The target is an N-acetyltransferase domain-containing protein.

Target sequence: MTDAAELIDNNFLRQFELKINDHLAKIEYSLQERKIFLTKLVIPDEINNEDFSKDFLALVFENIEERGLSVVPTSPEIAKFVRSNRKYKRMLPVGVRI

Starting minibinder: NEDEKLEMIFKMMLAKMPAMEETIKQHKLSKDIEKLVEKFKENGKIFEKYFKKGDYRKAGDQYAIVYDFISNIRRALAQ

Computed backbone of the complex, before any changes:
Amino acid sequence: MTDAAELIDNNFLRQFELKINDHLAKIEYSLQERKIFLTKLVIPDEINNEDFSKDFLALVFENIEERGLSVVPTSPEIAKFVRSNRKYKRMLPVGVRI
Amino acid sequence: NEDEKLEMIFKMMLAKMPAMEETIKQHKLSKDIEKLVEKFKENGKIFEKYFKKGDYRKAGDQYAIVYDFISNIRRALAQ
């Protein structure tokens, strides 16, 4: 990401968005109480590489952390990201293991 | 017992989902509301899958997700 791409929280559609040129990456979510469920990671093939997905997920998790929400990754890809980036495990609700 | 209570709650959600679809049919939908409805249906299928498999922990997560989508769609339709 050479330009300052802005992370957008599209609250109406319940998704985080990151636009790179003509391509839209998104993370779909559901919010209930103080928990955010991350349900789906969608990255167009044209921009889908490991570095981009990790950077996008990090931006989203850091946004969630600043808001004081706990996170439940119900998507397998997002759960794998948490397992590989243990600093985010503290954001899981008590008793949730992935 | 706890599993019997959860089974009753999940069965009530299974009944609520087609009732919500009937409500949706009574409205003209914007493109954005159509996208919410698609997400509701997708997550509803995942909920049904885990409930039928007896995976009540995962069904419980999906219950909360589906419940939130129903609430959001109902709110959007009221505007």

Every structure and outcome here comes from a computational prediction, and none has been measured in the lab.

The first mutant makes three substitutions in the binder: D3R, K58M and A64F. Of the original residues, only A64, on helix 3, has a steady partner, the target's F37. The mutant is predicted to bind about as well as the starting design, which remains the current lead. F64 rests against target Q32 instead, while R3 and M58 make no lasting contact.

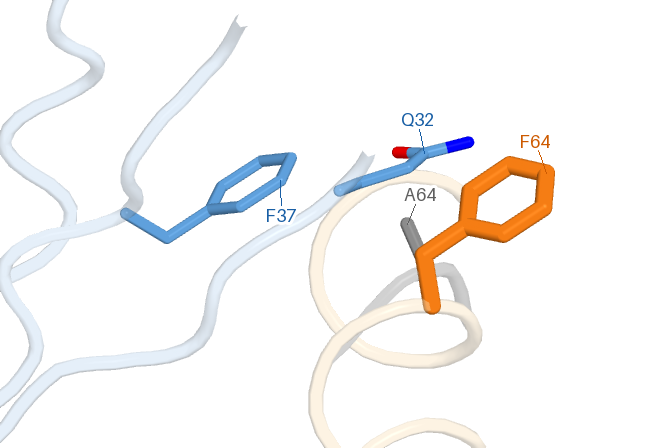
A64F beside target Q32 and F37, with the old side chain in gray, the new one in orange and target residues in blue. In every panel, a dashed line is a polar contact in that particular model; the text goes by what most predictions agree on, which may be fewer bonds.

Next come K35A, A64K and N72D. Binder K35, on helix 2, leans on target L13, A64 meets target F37, and N72 hydrogen-bonds to target R14. These substitutions are expected to weaken binding greatly, and are dropped. The binder can no longer be placed reliably, so the cause is unclear.

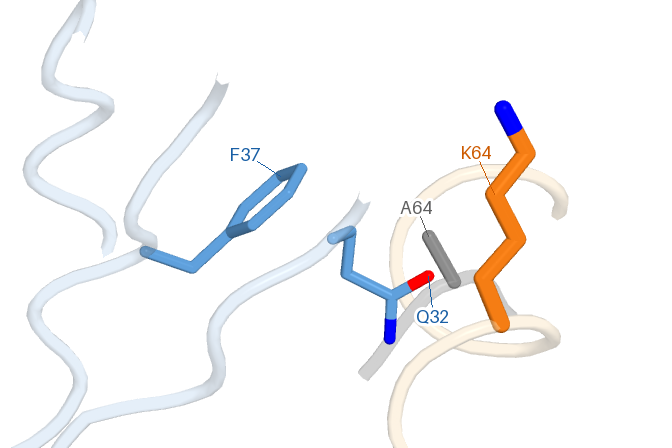
A64K beside target Q32 and F37.

D61N and I65V alter helix 3, where D61 touches target F37 and I65 sits against target S30, F37 and T39. The prediction is essentially no change, so the current lead stays. Both new side chains keep the same partners, which may explain the tolerance.

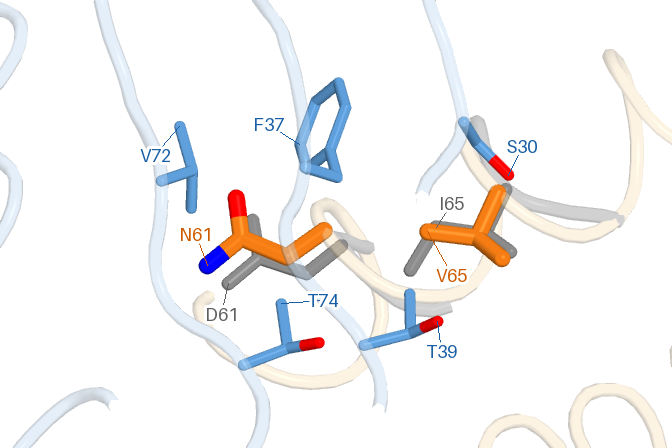
I65V and D61N with target S30, F37, T39, V72 and T74.

K58M, Q62Y and A64F also fall on helix 3. K58 has no steady partner, Q62 only grazes target T74, and A64 touches target F37. This mutant is predicted to be a far stronger binder and becomes the current lead. Y62 lies against T74 and hydrogen-bonds to it, M58 brushes the same residue, and F64 spans target Q32 and F37. Binder D68 loses its hydrogen bond to target S30, and binder N72 switches from target R14 to the backbone of target F12. Since K58M and A64F brought no gain alongside D3R, the tyrosine looks important, though it is not tested alone.

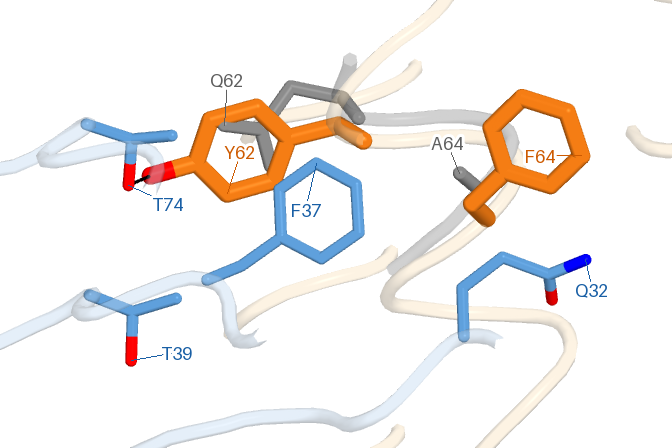
A64F and Q62Y with target Q32, F37, T39 and T74.

K39Q and M58Q follow. K39, on helix 2, hydrogen-bonds to the target's Q15 and L13 backbone and touches its E28, while M58 skims target T74. The pair is expected to weaken binding sharply and is discarded. No dependable complex emerges. Losing a positive charge near E28 could matter, but the two effects cannot be separated.

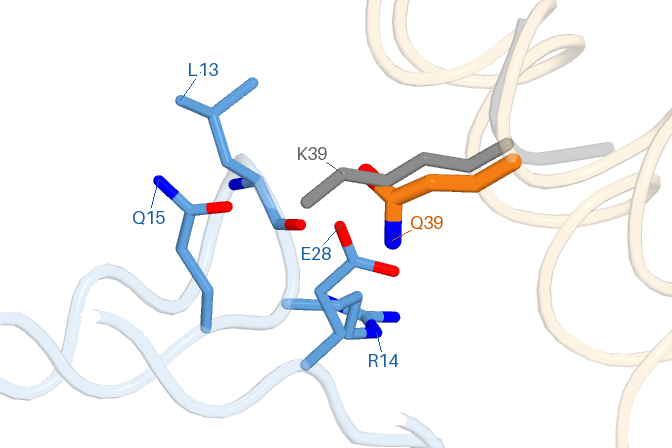
K39Q with target L13, R14, Q15 and E28.

D32L replaces a helix 2 aspartate lying against target F12. The computed result is an improvement on the current lead, and L32 is carried forward. The partner is still F12, so the likely reason is chemical: an aromatic ring is better matched by a nonpolar leucine than by a carboxylate that prefers water.

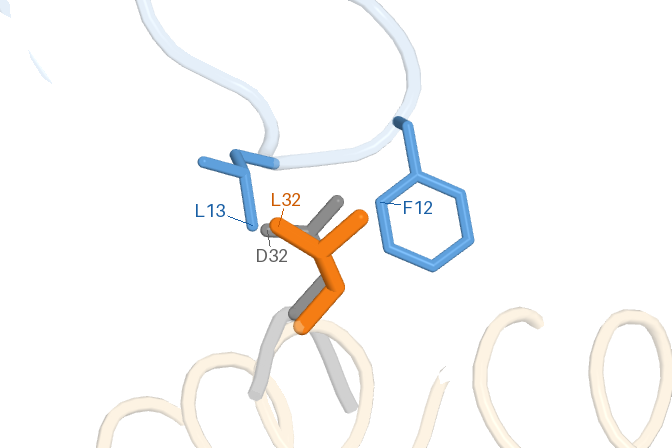
D32L beside target F12 and L13.

L32D and D61F change the residues facing target F12 and F37, respectively. Built from the current lead, this mutant is predicted to be the weaker binder and is set aside. F61 reaches target V72, T74 and V96 as well as F37, but that wider contact apparently cannot make up for putting aspartate back beside F12.

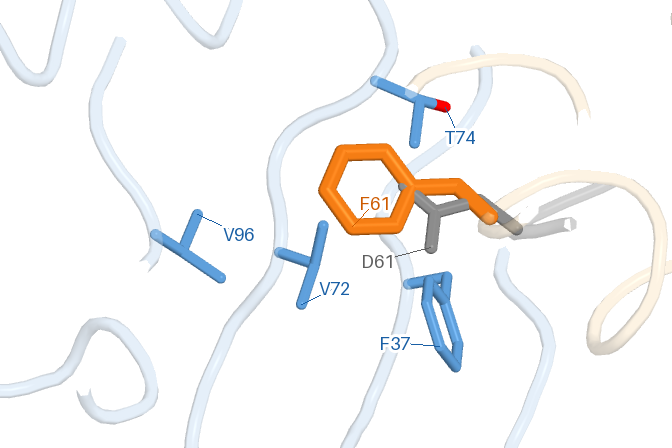
D61F with target F37, V72, T74 and V96.

Another mutant combines L32M, D68L and F69V. L32 touches target F12, and F69 touches target R14. D68 forms a salt bridge with R14, contacts target S30 and L31, and hydrogen-bonds to the L31 backbone. Predicted binding falls steeply, and none of the three is kept. There is no trustworthy bound structure to inspect, though leucine's inability to make aspartate's polar bonds is a plausible contributor.

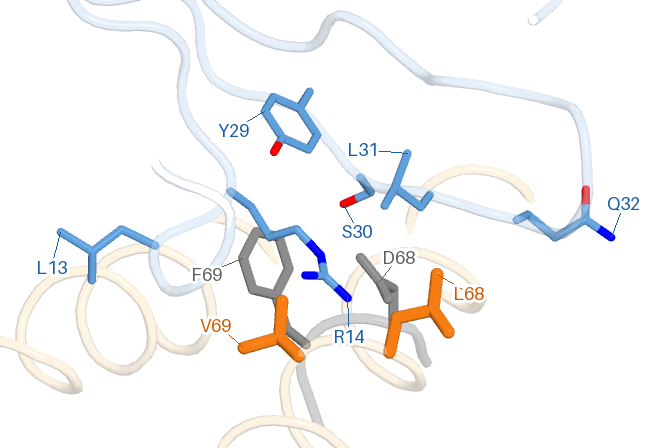
D68L and F69V, overlaid on the earlier design's pose, near target R14, S30 and L31.

L32D and Y62L replace the leucine on target F12 and the tyrosine bonded to target T74. The prediction is a large regression, so the current lead stands. The binder's placement becomes uncertain. Aspartate is already the poorer choice at 32, and losing the tyrosine's hydrogen bond may add to the cost.

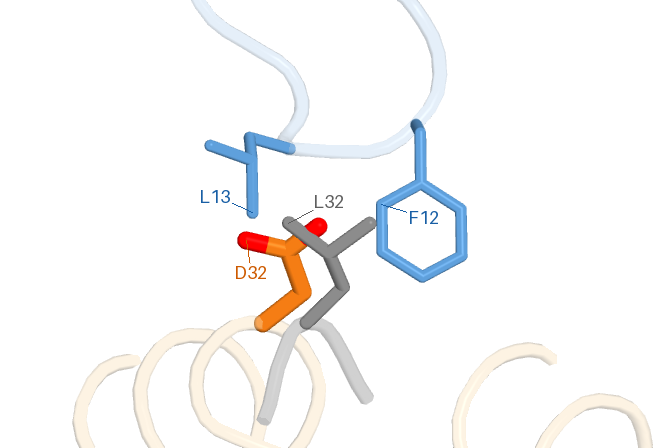
L32D beside target F12 and L13.

L36F and I65S involve both contacting helices. L36 nestles against target F12 and L13, while I65 covers target S30, F37 and T39, with a backbone hydrogen bond to S30. The mutant is modelled as a far weaker binder and is dropped. With no reliable complex, crowding at 36 and lost nonpolar contact at 65 remain only possibilities.

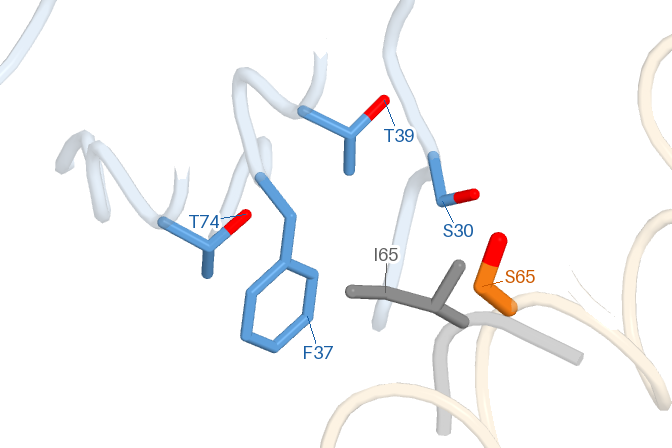
I65S, overlaid on the earlier design's pose, with target S30, F37, T39 and T74.

M8K and F64L come next. M8, on helix 1, has no steady target contact, and F64 lies against target Q32 and F37. Together they are expected to strengthen binding, and both enter the current lead. L64 keeps those partners and adds a backbone hydrogen bond to Q32, while binder D68 regains its hydrogen bond to target S30. The smaller leucine may let helix 3 settle better, although K8 could also contribute.

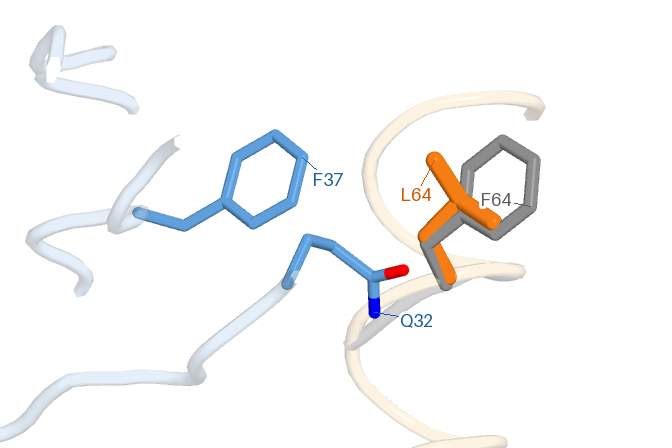
F64L beside target Q32 and F37.

L64F, I65V and F69Y run along helix 3. L64 meets target Q32 and F37, I65 meets target S30, F37 and T39, and F69 meets target R14. The computed result is a regression, and the current lead is retained. The backbone hydrogen bonds at 64 and 65 disappear, as does binder D68's bond to target L31. F64 also loses F37, while Y69 still touches R14. Together, this suggests a less well seated helix.

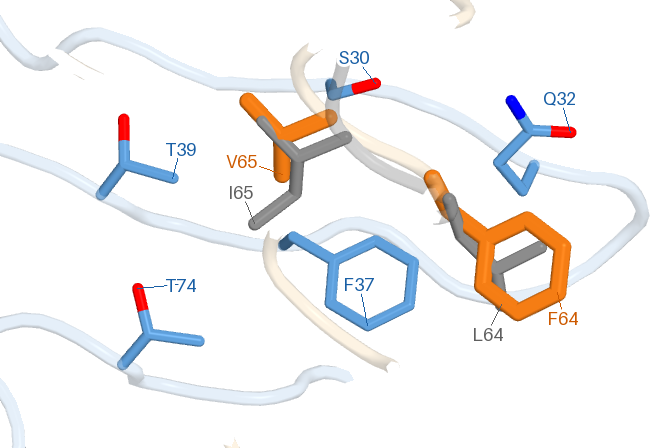
I65V and L64F with target S30, Q32, F37, T39 and T74.

D61N and I65V now return in a different background, with D61 on target F37 and I65 on target S30, F37 and T39. This mutant is predicted to bind more weakly than the current lead and is not kept. N61 adds contact with target T74, but V65 lacks the backbone hydrogen bond to S30. The starting design had no such bond to lose, which may be why it tolerated the same pair.

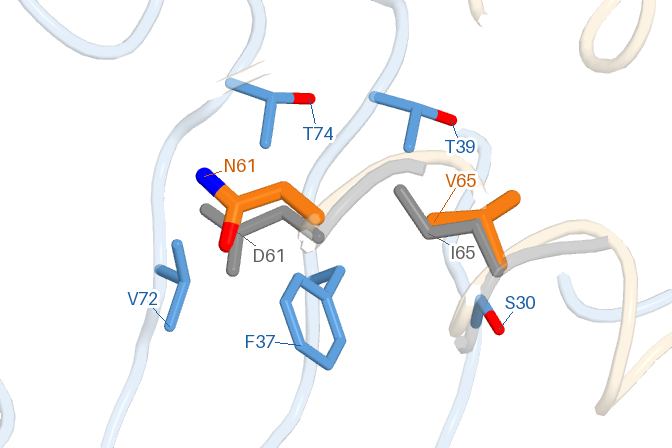
I65V and D61N among target S30, F37, T39, V72 and T74.

L32D and L64F swap out two leucines, one on target F12 and the other on target Q32 and F37. They are expected to weaken binding greatly, so both leucines stay. The partners are unchanged, but the backbone hydrogen bond to Q32 is gone and a charge again sits beside F12. The two costs probably add up.

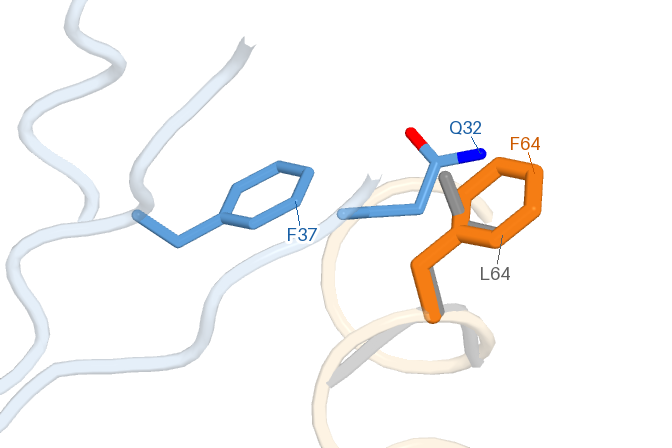
L64F beside target Q32 and F37.

I65V alone shortens the side chain facing target S30, F37 and T39. The prediction is a step down from the current lead, which keeps I65. Valine touches the same residues, yet the backbone hydrogen bonds from binder 65 to S30 and from binder L64 to target Q32 both vanish. In this background, isoleucine's extra carbon seems to help position the helix.

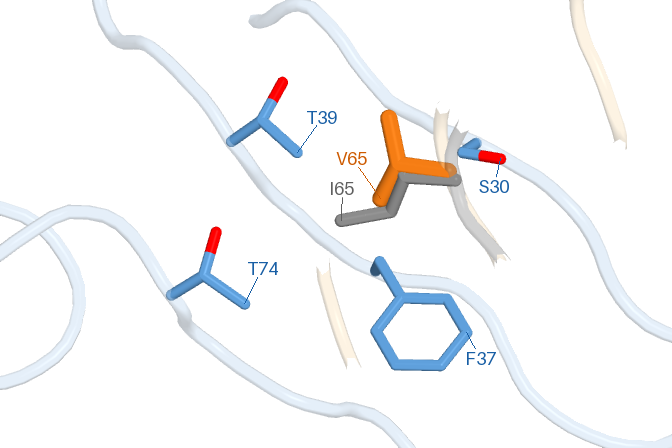
I65V with target S30, F37, T39 and T74.

K16E is paired with Y62L. K16, on helix 1, has no regular partner, while Y62 touches and hydrogen-bonds to target T74. The mutant is predicted to be a far weaker binder and is discarded. Like the other Y62L mutant, it cannot be placed with confidence. That points toward the tyrosine, although neither mutant isolates it.

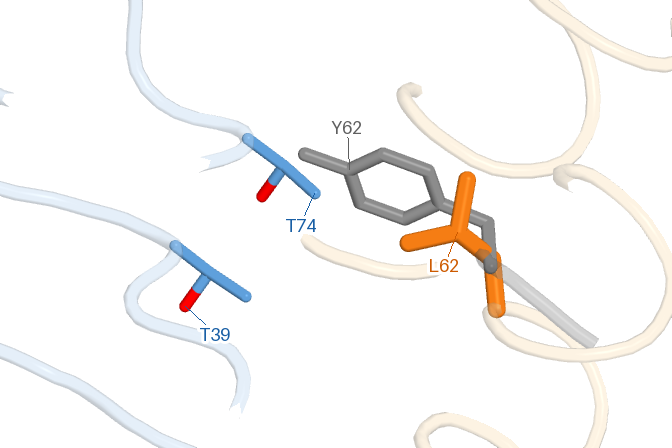
Y62L beside target T39 and T74.

L36R and D61M replace the leucine against target F12 and L13 and the aspartate against target F37. Expected binding drops sharply, and neither is adopted. No convincing complex forms in the model. Arginine's charge probably suits that nonpolar patch poorly, but M61 may share the blame.

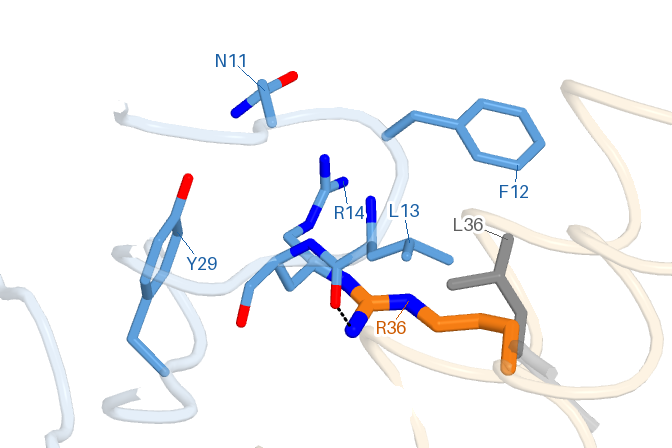
L36R with target N11, F12, L13, R14 and Y29.

L64F, F69Y and N72A alter helix 3, where L64 meets target Q32 and F37, F69 rests on target R14, and N72 hydrogen-bonds to the backbone of target F12. The prediction is a large regression, leaving the current lead in place. The binder shifts position, none of the new residues holds a steady contact, and binder I65 and D68 lose their bonds to target S30 and L31, respectively. Which substitution drives the move is unclear.

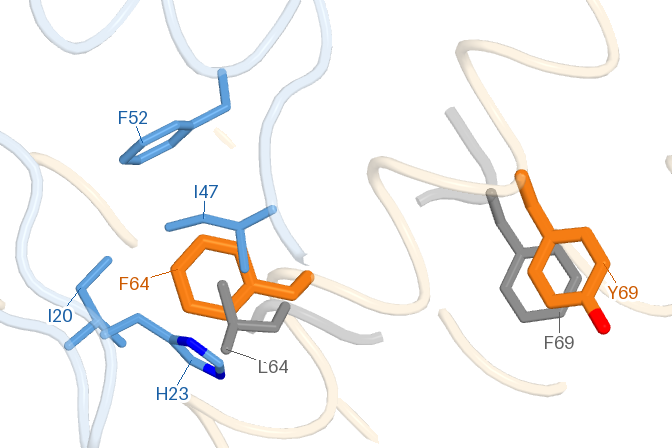
L64F and F69Y, with the two binders superimposed, shown with target I20, H23, I47 and F52.

The best design overall carries M8K, D32L, K58M, Q62Y and A64L. It has a confidently modelled interface and is predicted to bind far better than the starting design.

Final sequence: NEDEKLEKIFKMMLAKMPAMEETIKQHKLSKLIEKLVEKFKENGKIFEKYFKKGDYRMAGDYYLIVYDFISNIRRALAQ

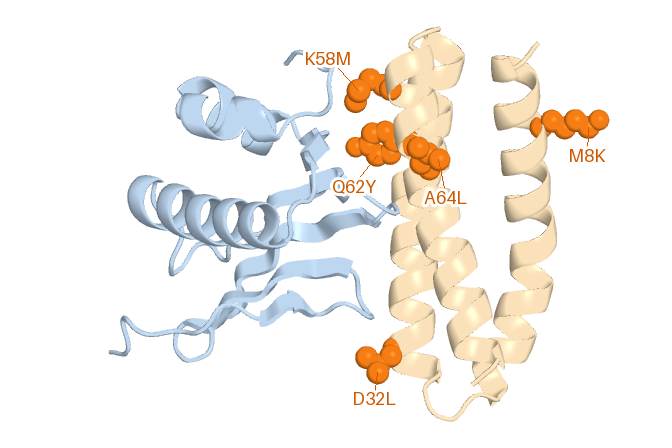
The final complex, with the target in pale blue, the binder in pale orange and side chains that differ from the start as orange spheres.

The predictions favor a binder that grips this target with helices 2 and 3. On helix 2, they favor leucines at 32 and 36 over the target's nonpolar F12 and L13 patch, with K39 bonding to the target's Q15 and L13 backbone. On helix 3, they favor tyrosine at 62 for target T74, leucine at 64 for target Q32 and F37, and isoleucine at 65 for target S30, F37 and T39. Further along, an acidic D68 and an aromatic F69 meet target R14, while a polar N72 bonds to the target's F12 backbone.

Only the preferences at 32 and 65 rest on single substitutions, and the rest are inferred from combinations. On that evidence, the predictions argue against aspartate at 32, bulkier or charged residues at 36, smaller ones at 65, and removing the polar groups at 39, 62, 68 or 72. They favor well-matched chemistry and intact hydrogen bonds over simply touching more of the target.